Scientist: An arginine followed by a run of serines marks this site on our target, a C40 family peptidase from Flavobacteriaceae.

The target sequence is MELLAIANSYKDVPYKAGGTTRRGMDCSGLVYISFKKVGVQLPRSSSAMSVKGEKISLKKVQSGDLLFFDISRLEGGINHVGLVTSIDKGDIRFIHSTTSQGVIVSSMDETYWKEEFVIAKRIF

The starting minibinder is DEYEEFFKRFSPKLKKLLEEAFEKYLAGERSKELMRKYFEKIGEQAEKDAGLKGLKEYLMKNFDDYYDNMKESPAKTKEEFMEWMASLMMDNEQ

Backbone model:
Amino acid sequence: MELLAIANSYKDVPYKAGGTTRRGMDCSGLVYISFKKVGVQLPRSSSAMSVKGEKISLKKVQSGDLLFFDISRLEGGINHVGLVTSIDKGDIRFIHSTTSQGVIVSSMDETYWKEEFVIAKRIF
Amino acid sequence: DEYEEFFKRFSPKLKKLLEEAFEKYLAGERSKELMRKYFEKIGEQAEKDAGLKGLKEYLMKNFDDYYDNMKESPAKTKEEFMEWMASLMMDNEQ
Repeated sequence: MELLAIANSYKDVPYKAGGTTRRGMDCSGLVYISFKKVGVQLPRSSSAMSVKGEKISLKKVQSGDLLFFDISRLEGGINHVGLVTSIDKGDIRFIHSTTSQGVIVSSMDETYWKEEFVIAKRIF
Repeated sequence: DEYEEFFKRFSPKLKKLLEEAFEKYLAGERSKELMRKYFEKIGEQAEKDAGLKGLKEYLMKNFDDYYDNMKESPAKTKEEFMEWMASLMMDNEQ
């Protein structure tokens, strides 16, 4: 609950490489600062975050879980992360900071995110 | 800018190191080995300038992670790079 309220409060924050503030956030920066505010220290990069927590299948994903992506598709490596904010009749929605739109909510029903998805993790 | 105020507490030598690191980075000289050397020098100098005990050790302990963050989200401007570096150093204080 508190984690999601904090993350949602960052909607519309612009993208900024290395950012963790309302002046701008990168993808892992949003997740990093949101978890930090609820007392959980995560690594700073999405790739390092992806090795933390328990692997969760998409069918069992819940609000608060992390979704990891490999946006380049050309070579290996997770390079993007989002935080699941809601699930409605199987529609997984997640908040993340994007280079083009800053902090937005997207859907796993969108072909692009479905195709780039690599792994889901639950931090406890 | 808040990060400019943050850096006023440090010597001109720290500012020069940060500018050199960014200039190398922007020119494509971004090897892990080179960036690690700059982080070490920056941490050491920041400790000397402001007495931030343990900052060099903290930055070097987390360097691989910070380098991966830099690769995932490459800074395009000096402002972005400086703000990022300040955020890493301020994070150590908490």

How do they meet?

Colleague: The binder's fourth helix lies along the target's Arg44 and the serines after it, while its fifth reaches Lys16, Gly18, Tyr32 and Lys36. Every structure and outcome here is a model's prediction, untested by experiment. Each round edits the binder and is compared with the baseline, the best design so far.

Scientist: What does D65Y do, in the fourth helix?

Colleague: It is predicted to bind much more weakly. Asp65 rests against the target's Pro43 and Arg44, hydrogen-bonding to Ser45 and the backbone of Arg44 and Ser45. With tyrosine, no reliable binding arrangement emerges, perhaps because a bulky ring cannot replace a compact carboxylate there.

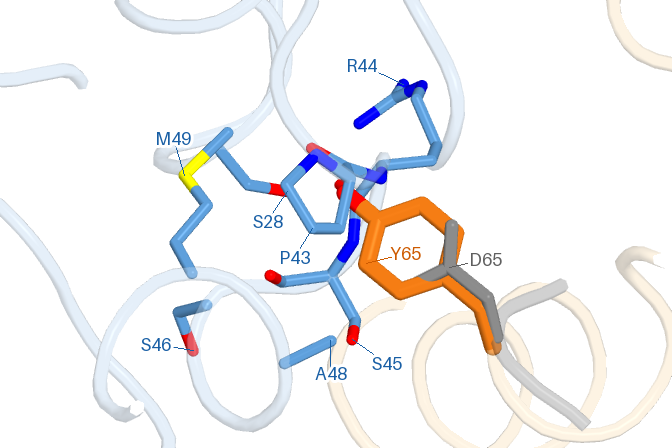
D65Y, laid onto the earlier pose near the target's Pro43, Arg44 and Ser45, with the old side chain gray, the new one orange and target residues blue. Dashes in these pictures mark polar contacts in a single prediction; some don't hold up in repeat predictions, and the text doesn't count them.

Scientist: And E2W, near the N-terminus?

Colleague: Expect a far weaker binder. Glu2 has no steady target contact, whereas tryptophan lies against the target's Pro43, Ser45 and Ala48 in a different binding pose. New contacts need not mean a better interface.

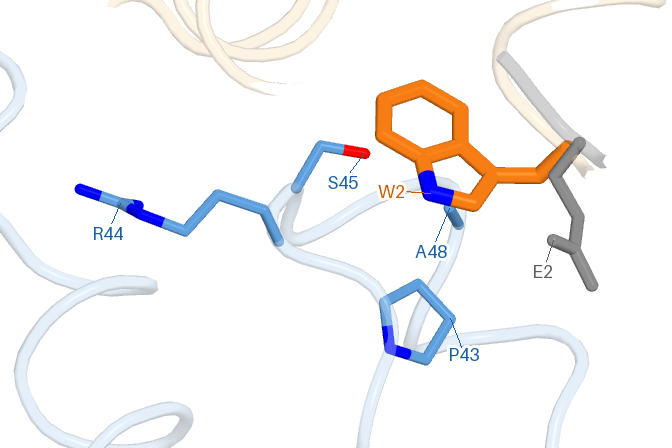
E2W near the target's Pro43, Ser45 and Ala48, with the old binder laid onto the new pose.

Scientist: What about D65Y+E72Q+A75R?

Colleague: The combination is predicted to impair binding severely, leaving the binder's placement uncertain. Glu72 normally hydrogen-bonds to the target's Ser46 and Ser47, backbone included, while Ala75 only grazes Ala17. D65Y is damaging alone, so the other edits cannot be judged.

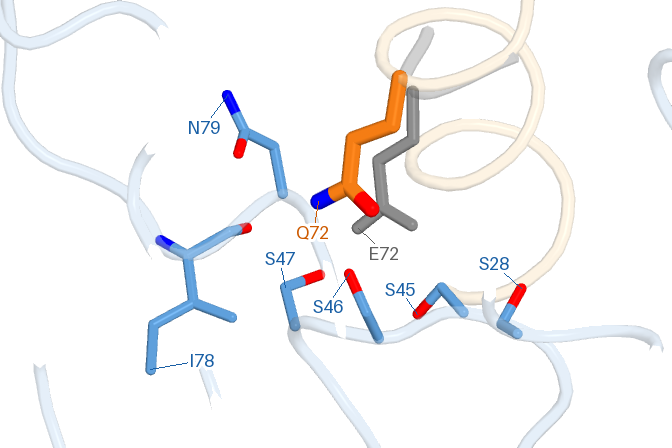
E72Q, laid onto the earlier pose near the target's Ser46, Ser47 and Asn79.

Scientist: How does E2K fare?

Colleague: It is predicted to be neutral, and the baseline stays. Neither glutamate nor lysine holds a steady target contact, so the sign of this charge seems unimportant.

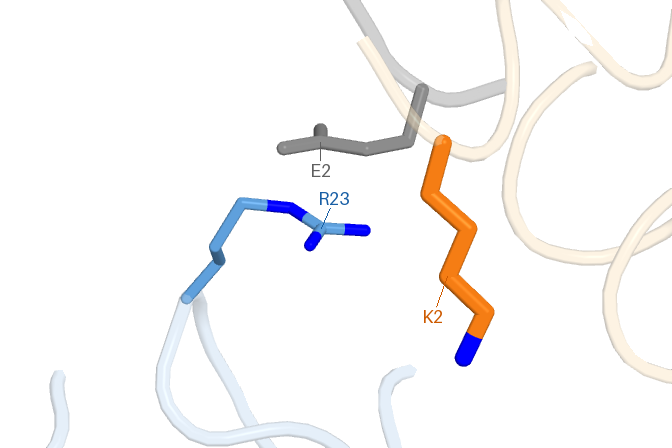
E2K near the target's Arg23.

Scientist: And E72L, in the fourth helix?

Colleague: That is predicted to be strongly deleterious, with no dependable pose. Glu72 nestles against the target's Ser45, Ser46 and Asn79. Leucine's side chain cannot accept hydrogen bonds from Ser46 and Ser47, which probably explains the loss.

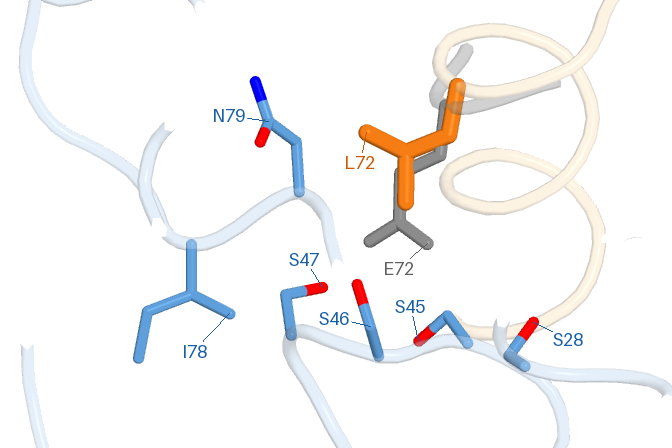
E72L, laid onto the earlier pose near the target's Ser46, Ser47 and Asn79.

Scientist: What happens with L52Y, in a loop?

Colleague: The variant is expected to be a weaker binder. Neither residue steadily touches the target, so contacts don't explain it.

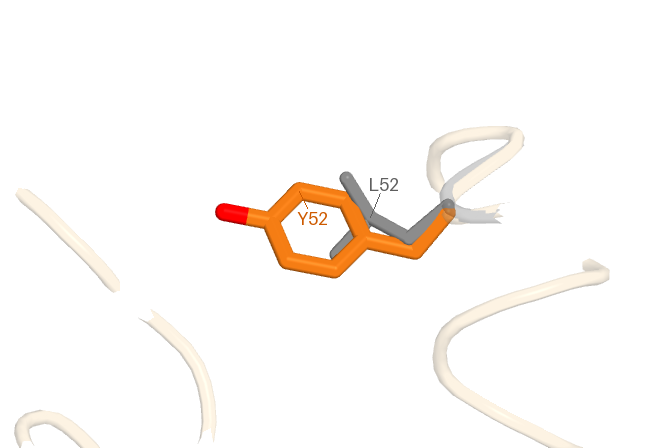
L52Y, with no target residue close enough to draw.

Scientist: And Y3W+E72Q+E80S?

Colleague: Together they are predicted to impair binding greatly, and the pose becomes unreliable. In the baseline, Tyr3 brushes the target's Thr21 and Glu80 leans on Lys16. Glutamine keeps Glu72's shape without its charge, which may weaken the bonds to the serines, but no single edit can be blamed.

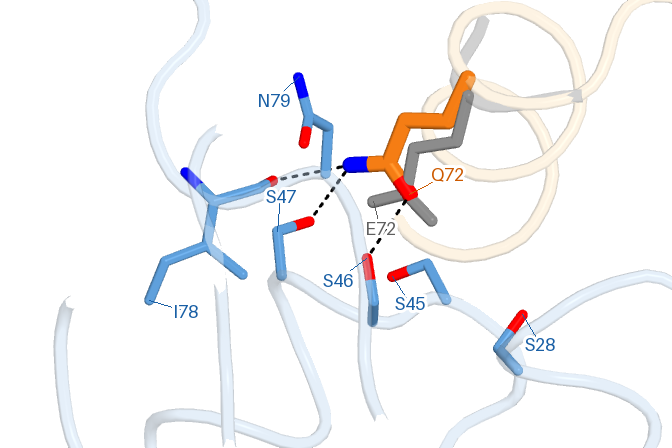
E72Q near the target's Ser46, Ser47 and Asn79.

Scientist: How about E2Y+Y3I+E72F?

Colleague: This design is predicted to bind far more weakly, again without a trustworthy placement. Phenylalanine puts a nonpolar ring where Glu72 meets the target's serines. That fits the leucine result, though the N-terminal edits may contribute.

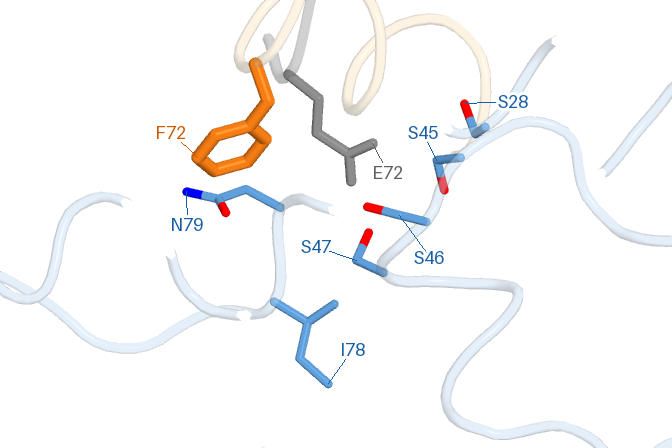
E72F, laid onto the earlier pose near the target's Ser46, Ser47 and Asn79.

Scientist: What of E2S?

Colleague: It is expected to be a much weaker binder, with no settled pose. Glu2 has no steady contact to lose, so the cause is unclear. Perhaps this position needs a long, charged side chain, since lysine is tolerated while serine and tryptophan are not.

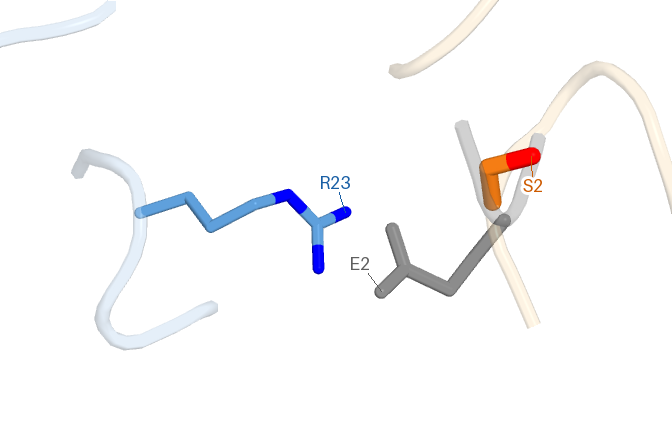
E2S, laid onto the earlier pose near the target's Arg23.

Scientist: And D65I?

Colleague: Isoleucine is predicted to be highly deleterious, and the binder cannot be placed reliably. Like tyrosine, it removes the carboxylate facing the target's Arg44 and Ser45, suggesting that hydrophobic packing is no substitute for those hydrogen bonds.

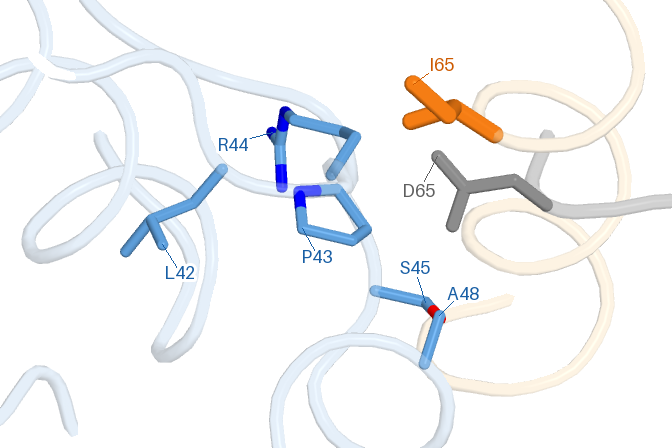
D65I near the target's Pro43, Arg44 and Ser45.

Scientist: What does D1S do?

Colleague: It is predicted to impair binding. Asp1 lightly touches the target's Arg23, while serine makes no steady contact. A lost charge attraction may be responsible.

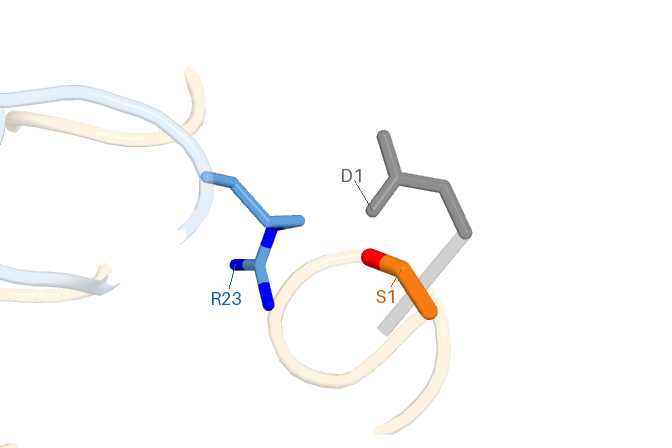
D1S near the target's Arg23.

Scientist: And E44K, in the third helix?

Colleague: This variant is predicted to bind more tightly and becomes the baseline. The binder's residue 44 has no steady target contact before or after. Elsewhere, its Asp91 now presses against the target's Tyr32, but how the charge reversal helps is unclear.

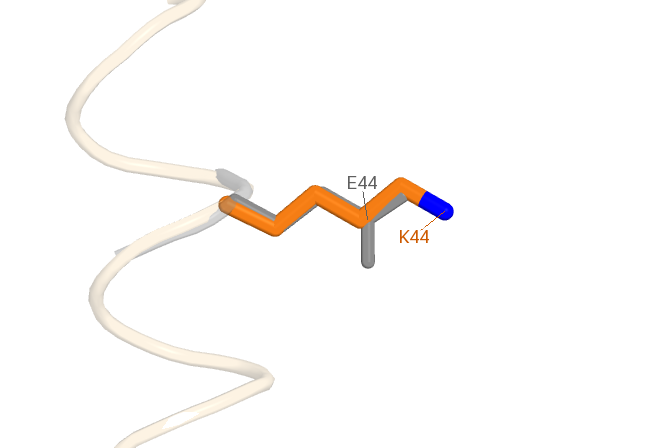
E44K, with no target residue close enough to draw.

Scientist: How does D68Y fare, in the fourth helix?

Colleague: Expect a much weaker binder, with no convincing pose. Asp68 only skims the target's Ser45 and Ser47, but tyrosine may crowd this polar patch.

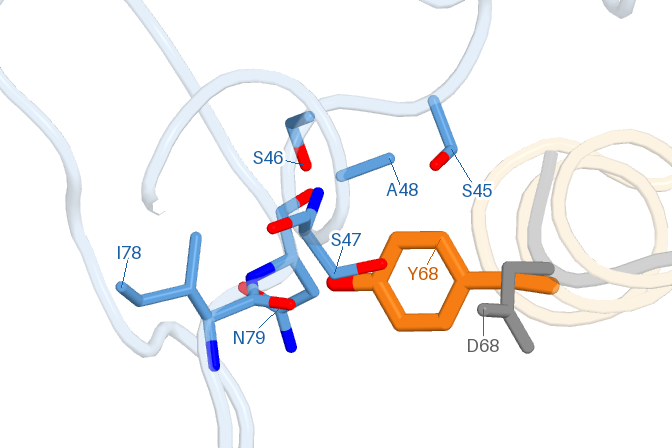
D68Y, laid onto the earlier pose near the target's Ser45, Ser46 and Ser47.

Scientist: And K16E, in the binder's second helix?

Colleague: The edit is predicted to be neutral and is not kept. Neither side chain engages the target steadily, which may be why either charge serves.

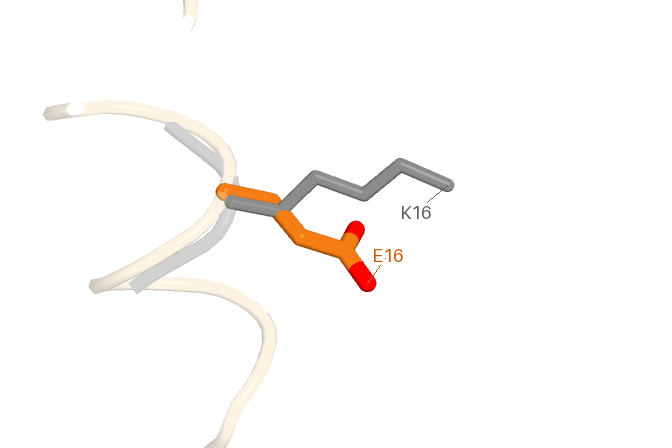
K16E, with no target residue close enough to draw.

Scientist: What about A75P+W84F+D91M?

Colleague: The set is predicted to be deleterious. Proline still grazes the target's Ala17, phenylalanine still covers Gly18, and the binder's Asn69 gains a hydrogen bond to Arg44. Methionine stays against Tyr32 but loses Asp91's hydrogen bond to it and the salt bridge with Lys36, plausibly the main cost.

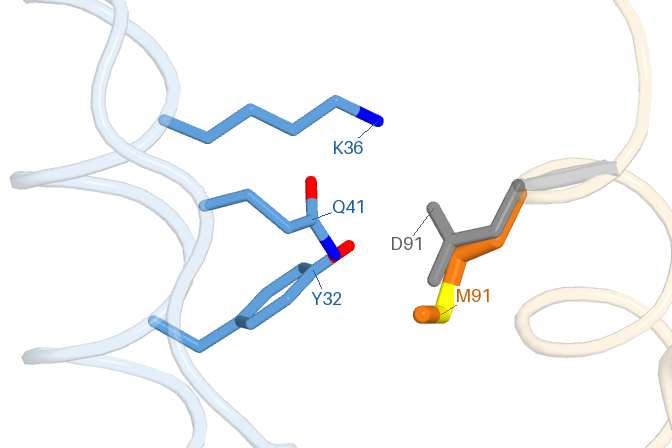
D91M near the target's Tyr32 and Lys36.

Scientist: And K56A+W84F+D91M?

Colleague: It is predicted to bind more weakly too. Position 56, in the fourth helix, makes no steady contact either way. Asn69 again gains its bond, and Asp91's polar links again vanish. D91M is the likelier culprit, though it is not separated from W84F.

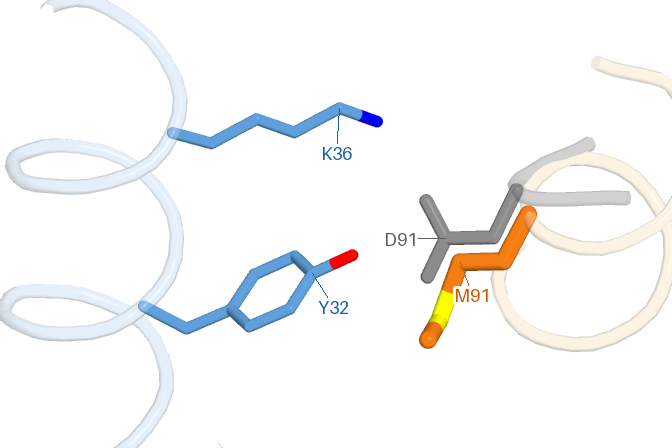
D91M beside the target's Tyr32 and Lys36.

Scientist: What happens with D1T+E83T+D91S?

Colleague: These edits are predicted to impair binding sharply. In the current baseline, Asp1 forms a salt bridge with the target's Arg23, Glu83 with Lys16 and Arg23, and Asp91 with Lys36. All are lost, although Ser91 still hydrogen-bonds to Tyr32. Charge pairing probably matters, but individual shares are unknown.

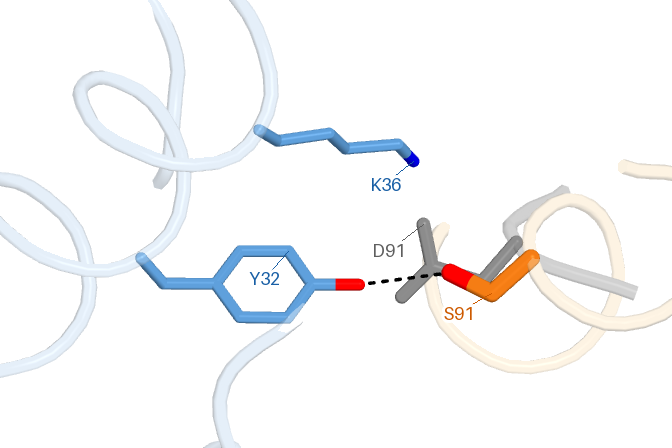
D91S near the target's Tyr32 and Lys36.

Scientist: And A75P+E83D+W84F?

Colleague: This combination is predicted to improve binding and becomes the baseline. The shorter Asp83 gives up the target's Arg23 but keeps the Lys16 salt bridge and fits against that lysine. Pro75 still brushes Ala17, Phe84 sits on Gly18, and Asn69 gains its bond to Arg44. No edit earns sole credit. A75P and W84F fare worse alongside D91M, which hints that keeping Asp91 matters.

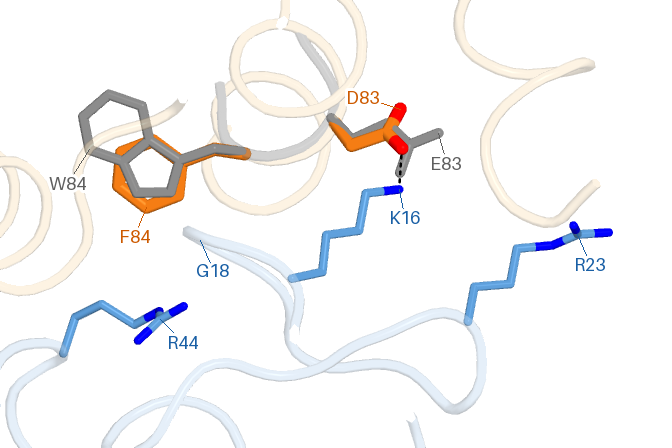
E83D and W84F near the target's Lys16, Gly18, Arg23 and Arg44.

Scientist: Which design is best overall?

Colleague: The one carrying E44K+A75P+E83D+W84F. It is expected to be a far stronger binder than the start, with a confidently modelled interface.

Its sequence is DEYEEFFKRFSPKLKKLLEEAFEKYLAGERSKELMRKYFEKIGKQAEKDAGLKGLKEYLMKNFDDYYDNMKESPPKTKEEFMDFMASLMMDNEQ

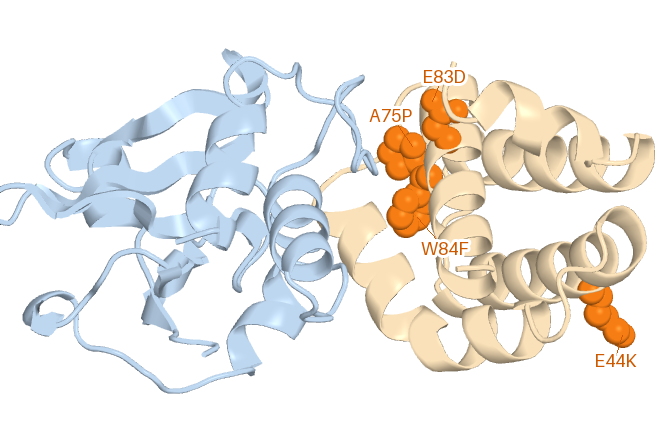
The whole final complex, with the target pale blue, the binder pale orange and side chains that differ from the start as orange spheres.

Scientist: So what does this target want from a binder?

Colleague: The predictions favor carboxylates at binder positions 65 and 72, hydrogen-bonding along the target's Arg44 to Ser47. Around them, the binder's Tyr66 lies against Arg44, Asn69 bonds to Asp26 and Arg44, and Ser73 bonds to Tyr15 and Asp26, though none of these is varied here.

They also favor acidic side chains facing the target's basic ones: positions 80 and 83 by Lys16, 91 by Lys36 and Tyr32, and 1 near Arg23. An aromatic ring at 84 covers Gly18, and phenylalanine suffices. Lysine at binder position 44 is favored for reasons the contacts leave open.

They disfavor hydrophobic or aromatic replacements at 65 and 72, tyrosine at 52 or 68, serine or tryptophan at 2, and combinations that strip away the salt bridges.